# Editing an antibody against a Tox-PL-2 domain-containing protein

The target was a Tox-PL-2 domain-containing protein from Cyanobacteriota, or possibly one domain of it: MIPISIEQIYKLKEIIAKYKNLECVECAQAIQDYLVSQRISGKRLKLYTGSGIGRDSYIYDESVSGDAISINGRHQGIMIIIDGVEMIFDNHHPDGVTRNQWLANLLFYNKLYNGQQFQITEEAF

The starting binder was an antibody Fv with heavy and light chains: VH: QVQLVQSGAEVKKPGASVKVSCKASGYTFTSYAINWVRQAPGQGLEWMGEIFPLNGYTYYDEKFQGRVTMTRDTSISTAYMELSRLRSDDTAVYYCARTLGRLEPSLAYWGQGTTVTVSS VL: DIQMTQSPSFLSASVGDRVTITCRASQSVNNLLAWYQQKPEKAPKRLIYKASVLDSGVPSRFSGSGSGTEFTLTISSLQPEDFATYYCQQYYRYSETFGQGTKLEIK

Computed backbone of the complex, before any changes:
Amino acid sequence: MIPISIEQIYKLKEIIAKYKNLECVECAQAIQDYLVSQRISGKRLKLYTGSGIGRDSYIYDESVSGDAISINGRHQGIMIIIDGVEMIFDNHHPDGVTRNQWLANLLFYNKLYNGQQFQITEEAF
Amino acid sequence: QVQLVQSGAEVKKPGASVKVSCKASGYTFTSYAINWVRQAPGQGLEWMGEIFPLNGYTYYDEKFQGRVTMTRDTSISTAYMELSRLRSDDTAVYYCARTLGRLEPSLAYWGQGTTVTVSS
Amino acid sequence: DIQMTQSPSFLSASVGDRVTITCRASQSVNNLLAWYQQKPEKAPKRLIYKASVLDSGVPSRFSGSGSGTEFTLTISSLQPEDFATYYCQQYYRYSETFGQGTKLEIK
Repeated sequence: MIPISIEQIYKLKEIIAKYKNLECVECAQAIQDYLVSQRISGKRLKLYTGSGIGRDSYIYDESVSGDAISINGRHQGIMIIIDGVEMIFDNHHPDGVTRNQWLANLLFYNKLYNGQQFQITEEAF
Repeated sequence: QVQLVQSGAEVKKPGASVKVSCKASGYTFTSYAINWVRQAPGQGLEWMGEIFPLNGYTYYDEKFQGRVTMTRDTSISTAYMELSRLRSDDTAVYYCARTLGRLEPSLAYWGQGTTVTVSS
Repeated sequence: DIQMTQSPSFLSASVGDRVTITCRASQSVNNLLAWYQQKPEKAPKRLIYKASVLDSGVPSRFSGSGSGTEFTLTISSLQPEDFATYYCQQYYRYSETFGQGTKLEIK
């Protein structure tokens, strides 16, 4: 396992800057492709609210003002370990955010009001 | 300053349709849901439905299902409510209202109302 | 649908009185209940949301309490400008529903 360098983190920021809201899949793929080319291991995290319709199809990121960051109940990010910490990068977090804070900031209606949690799929690479 | 400005009063005959507009300003239109609520003369408030402007997703109260259509035009920050096959008991003031928060659906901001009169 | 029932439908009171209006839901709405004030020829104005959170600019004589199926709006010392119709609304579940209203008249 090769640790990520400061220069490579800076490159991730440049890659992520090319992607807009609602482009989480394309952004996650671009991050993963770069990390694979650098022989850096990680995980692709796929989140699902359980519904692609209604209020639960909207995911909001509390750290991001404005529009919903998902409208189909699904979102993705790339997890890598930096200095022993699980860090997530997605199209809204070019500097990364801890896994715990990422999940805490991502909200949907039934998570707030009925205790529903994301369904999480992790795919190592 | 959040503002919702509705189209003017309408007089319609039974069987016609009406389309009420609600122009939003002072916030990011696509970030908050718009609700439609009506009030017949001397009566209480009646919820009609909700539209999410980002993708146009709607939920209608069963009473209006099949007669109401809620749409929006994000290029001009405007929501619309169309009610078809009008009856005399559709005479009411029609309000648009925006939710307080992205995940707080109580109705914080209201348009001025649009009077629709249905008479023969 | 969740039915919202207000009581009383009409209330007559004097300036300075403590006024309580109740709202009962046919099933639990947690704390996702709002109170609105409406004066003649005007759009409704939200007073309270999440059962007890006072909206900005609403006088502190207004308060809300309750959760689940029973909710109250209280005006601690009635003022002349408080005569209006008051509505509760649940926004927990589609279809969202209003109570039938309580008309508050000043003696």

The site was a patch of loops and helices. It offered the positive charge of target R55, aromatic surfaces at Y58, Y60, Y109 and Y113, and a loop carrying G66 and the acidic D67.

Binder residues are marked heavy or light, and numbering is sequential along each chain. Each variant was made from the incumbent, the best design so far, and compared with it. All structures and binding effects were computed rather than measured, and may be mistaken.

## 1. Light Y94E

Light Y94E, in CDR-L3, was predicted to be helpful. The tyrosine had rested against target R55 and hydrogen-bonded to it. Glutamate kept the packing and formed a salt bridge, and this pairing of opposite charges probably outweighed the loss of a hydrogen bond from light N30 to the backbone of target Y113. The variant became the incumbent.

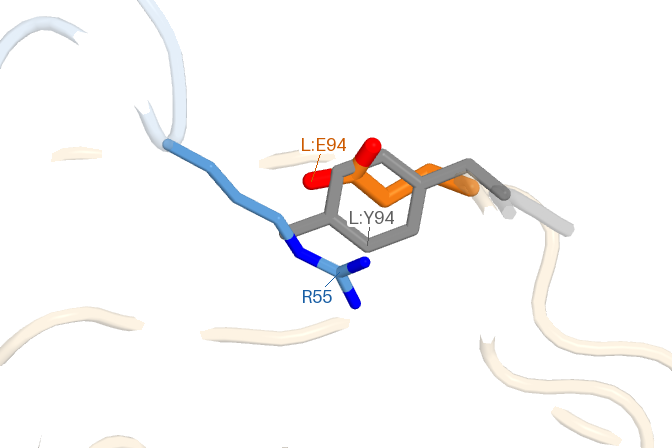
Light Y94E beside target R55, with the old side chain in gray, the new one in orange and the target in blue. Throughout, dashed lines are the polar contacts of just the one model drawn; some don't hold up in repeat predictions, and the text doesn't count them.

## 2. Light E94N

At the same position, light E94N was expected to hurt. Asparagine lay against target G54 and hydrogen-bonded to the R55 backbone, but the salt bridge was gone. Elsewhere, the light R93 backbone gained a bond to target R55, while heavy Y57 lost touch with target G54 and the light Y92 backbone lost its bond to target Y109. Neutral hydrogen bonds seemed a poor trade for the charge, and glutamate stayed.

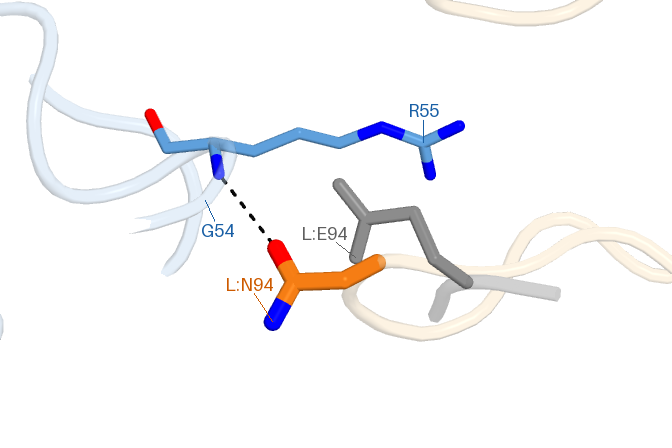
Light E94N with target G54 and R55, the old binder superimposed on the new pose.

## 3. Light R93W

One residue away, light R93W was predicted to be very harmful and was dropped. Both arginine and tryptophan only grazed target R55. However, light E94 lost its salt bridge to that residue, and light N30 lost a hydrogen bond to target N114. The bulky ring may have disturbed how neighboring side chains were presented.

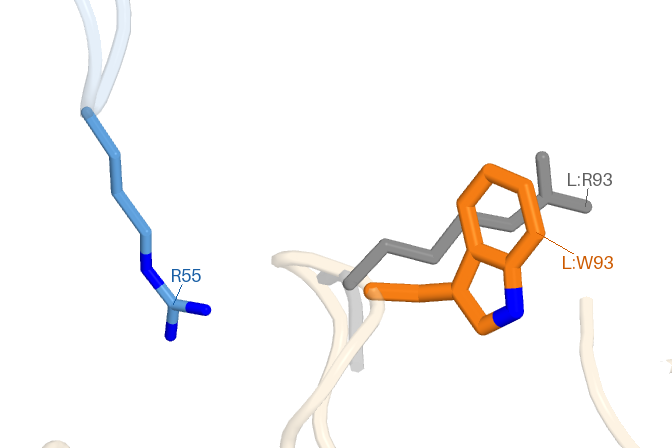
Light R93W near target R55.

## 4. Light N30D

Light N30D, in CDR-L1, was expected to hurt badly. The asparagine had hydrogen-bonded to target N114, whereas the aspartate variant could not be placed reliably on the target. Aspartate adds a charge and lacks the amide's hydrogen-bond donor, but without a trustworthy structure either explanation was a guess. Asparagine was retained.

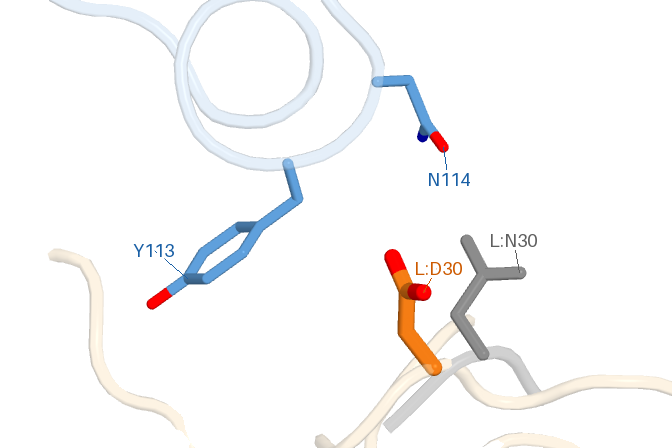
Light N30D with target Y113 and N114.

## 5. Light E94L

The prediction for light E94L was that it would be harmful. Leucine still lay against target R55 but could not form a salt bridge, and the light Y92 backbone again lost its bond to target Y109. Glutamate remained, having outranked aromatic, polar and aliphatic alternatives, which suggested that its charge was what mattered.

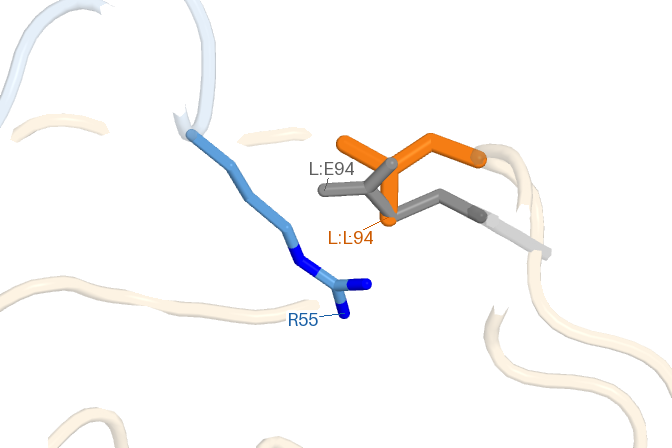
Light E94L beside target R55.

## 6. Heavy F52I

In CDR-H2, heavy F52I was predicted to be strongly harmful and was set aside. Both side chains pressed against target Y58, so the contacts alone did not explain the drop. A flat aromatic ring plausibly fitted that tyrosine better than a smaller, branched side chain.

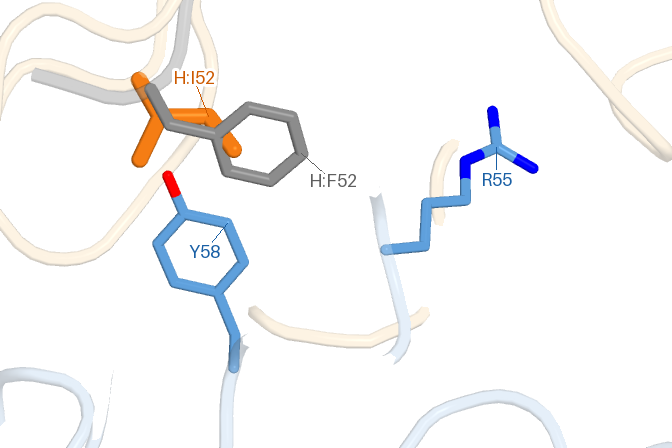
Heavy F52I with target R55 and Y58.

## 7. Heavy Y57F

Removing a CDR-H2 hydroxyl with heavy Y57F was expected to hurt. Either ring sat against target G54, and no lost contact accounted for the result. The hydroxyl may have suited a partly water-exposed location. The incumbent kept its tyrosine.

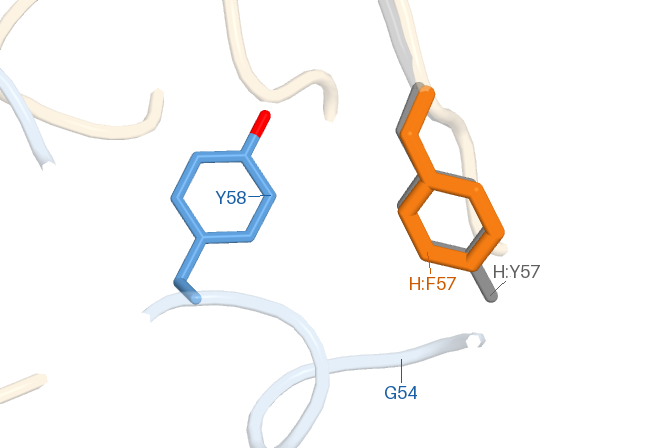
Heavy Y57F with target G54 and Y58.

## 8. Heavy Y57W

Heavy Y57W was predicted to be harmless, ranking about level with the incumbent. Tryptophan preserved the contact with target G54, and heavy L54 picked up packing against target Y58. Tryptophan and tyrosine both carry a polar group on an aromatic ring, which might explain why both fared better than phenylalanine. With no clear gain, the edit was not carried forward.

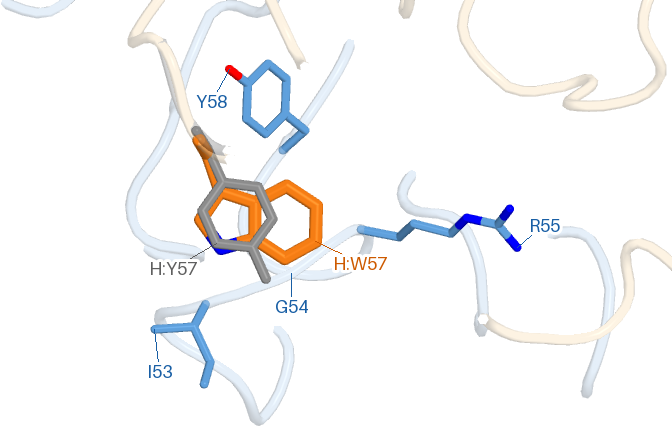
Heavy Y57W with target I53, G54, R55 and Y58.

## 9. Heavy R102L

Heavy R102L, in CDR-H3, was expected to hurt considerably. Arginine had lain against target Y60 while hydrogen-bonding to the backbone of V64 and G66. Leucine touched target Y58 and Y60 but could not supply those bonds. Heavy T30 also lost its bond to target D67, and heavy S31 lost its hold on target G66.

New contacts, from heavy Y57 to target I53 and from light N30 to the target Y113 backbone, did not compensate. Arginine probably anchored the target loop for its neighbors as well, and it stayed.

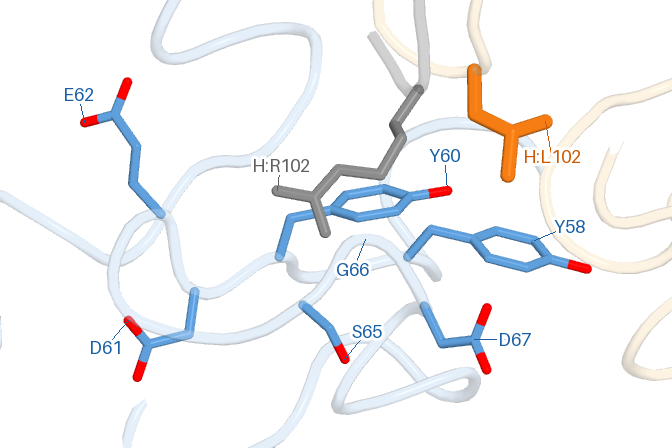
Heavy R102L among target Y58, Y60, D61, E62, S65, G66 and D67.

## 10. Heavy E50K

Reversing a CDR-H2 charge with heavy E50K was predicted to be very harmful. The glutamate had formed a salt bridge with target R55 in the starting design, though it only brushed that residue in the incumbent. The lysine variant gave no dependable model of the complex and was discarded. Repulsion from target R55 was a plausible cause.

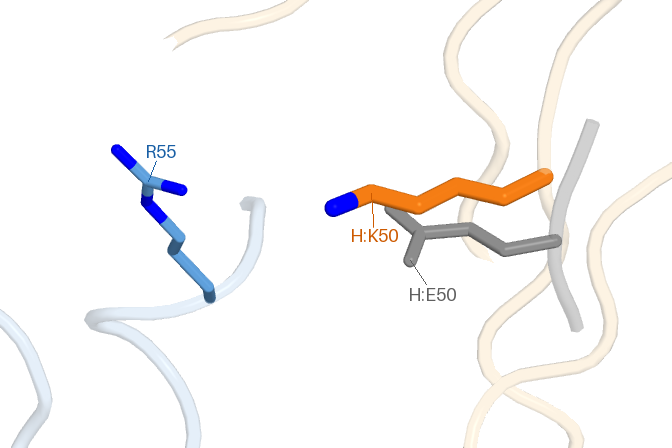
Heavy E50K near target R55.

## 11. Heavy N55V

Heavy N55V, also in CDR-H2, was expected to hurt severely. Asparagine had hydrogen-bonded to target Y58 and nestled against Y58 and I71. With valine, the binder's placement became uncertain. Losing the polar group, or forcing a branched residue into the loop, could have been responsible. The incumbent stood.

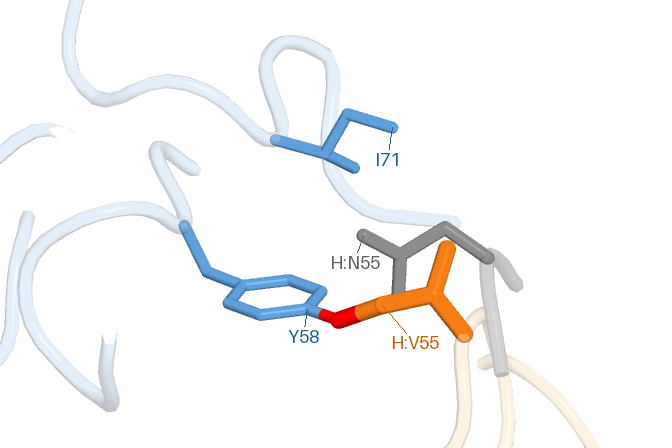
Heavy N55V with target Y58 and I71.

## 12. Heavy F52Y

Adding a CDR-H2 hydroxyl with heavy F52Y was expected to help. Tyrosine met target Y58 just as phenylalanine had, and no new contact explained the gain. Together with the isoleucine result, this suggested a need for an aromatic ring, perhaps with a preference for a polar tip. The edit joined light Y94E in the incumbent.

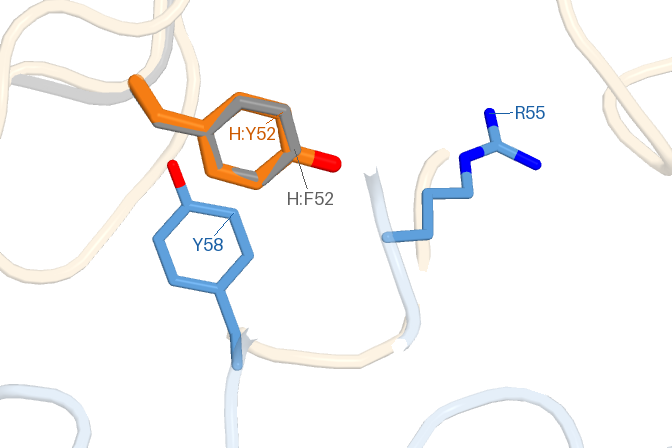
Heavy F52Y with target R55 and Y58.

## 13. Heavy S31R

In CDR-H1, heavy S31R was predicted to be highly harmful. Serine had fitted against target G66, hydrogen-bonding to the backbone of G66 and D67 and to the D67 side chain. Arginine touched both residues but made none of those bonds, nor a salt bridge. Heavy N55 also lost its packing against target Y58, and heavy R102 its bond to the target V64 backbone. Arginine was probably too large here, despite the attractive charge nearby, and serine remained.

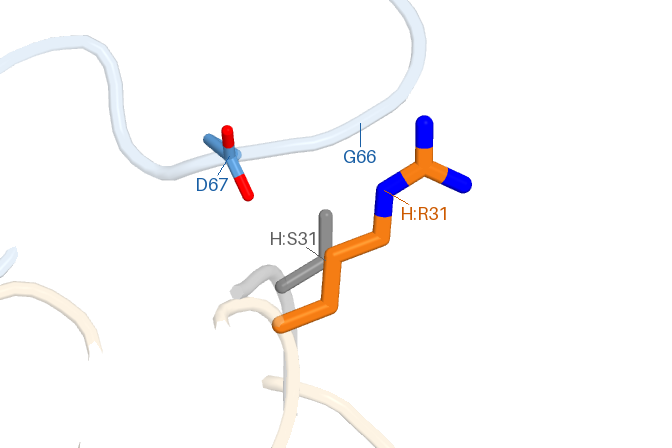
Heavy S31R with target G66 and D67.

## 14. Heavy N55D

Back in CDR-H2, heavy N55D was predicted to be helpful. Aspartate, close to asparagine in shape, kept the hydrogen bond to target Y58 and the packing against Y58 and I71. The unchanged contacts left the gain unexplained, although a carboxylate may accept a stronger bond from the tyrosine hydroxyl, something valine could not accept at all. This variant became the incumbent.

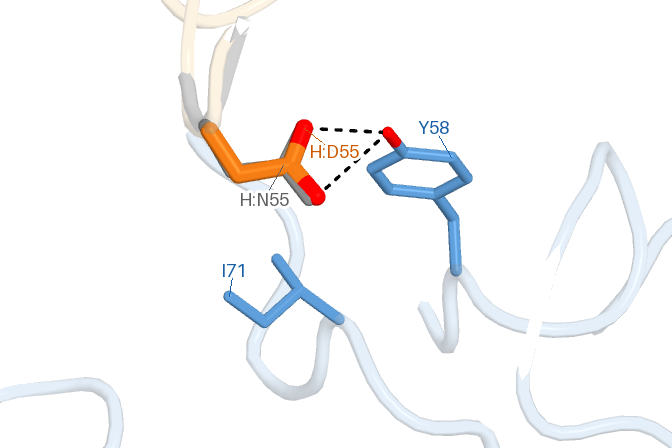
Heavy N55D with target Y58 and I71.

## 15. Light L32H

Light L32H, in CDR-L1, was expected to hurt. Leucine had leaned on target Y113. Histidine kept that contact and added packing and a hydrogen bond with target Y109, while light K50 reached target Y113. However, the light Y92 backbone lost its bond to target Y109. Histidine may have displaced a better partner, or paid a cost for burying its polar ring. Leucine was kept.

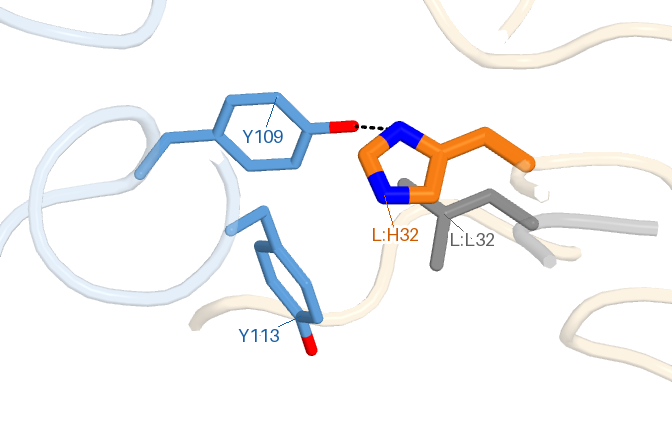
Light L32H with target Y109 and Y113.

## The final design

The best design overall carried light Y94E, heavy F52Y and heavy N55D: VH: QVQLVQSGAEVKKPGASVKVSCKASGYTFTSYAINWVRQAPGQGLEWMGEIYPLDGYTYYDEKFQGRVTMTRDTSISTAYMELSRLRSDDTAVYYCARTLGRLEPSLAYWGQGTTVTVSS VL: DIQMTQSPSFLSASVGDRVTITCRASQSVNNLLAWYQQKPEKAPKRLIYKASVLDSGVPSRFSGSGSGTEFTLTISSLQPEDFATYYCQQYYRESETFGQGTKLEIK

It was predicted to bind far better than the start, and its interface was modelled with confidence.

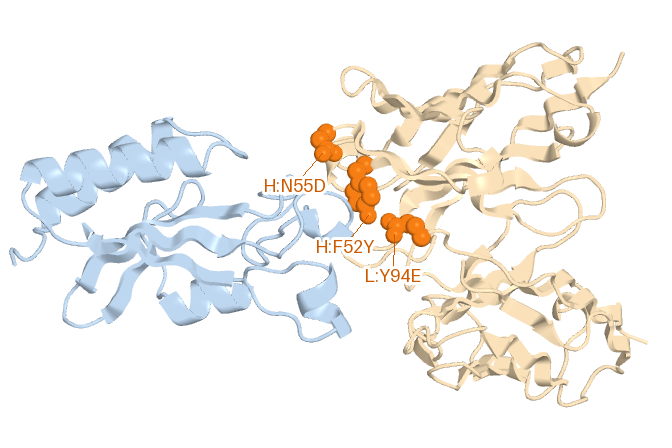
The whole final complex, with the target in pale blue, the binder in pale orange and side chains that differ from the start as orange spheres.

## What this target wants from a binder

The predictions favored acidic side chains around target R55, with light E94 and E96 forming salt bridges and heavy E50 nearby. Target Y58 was best served by an aromatic ring at heavy 52, preferably tyrosine, and a small hydrogen-bond acceptor at heavy 55, preferably aspartate. Tyrosine or tryptophan suited heavy 57.

Along the target loop from V64 to D67, the models favored the hydrogen bonds of small heavy S31 and long heavy R102. Around target Y109 and Y113, light L32 supplied nonpolar packing, as did heavy L103 and P105, which were never varied. Light N30 offered a neutral amide to target N114.

The predictions argued against positive charge at heavy 50, negative charge at light 30, histidine at light 32, bulk at heavy 31 and tryptophan at light 93. They also disfavored replacing the polar side chains at light 94, heavy 55 and heavy 102 with aliphatic ones.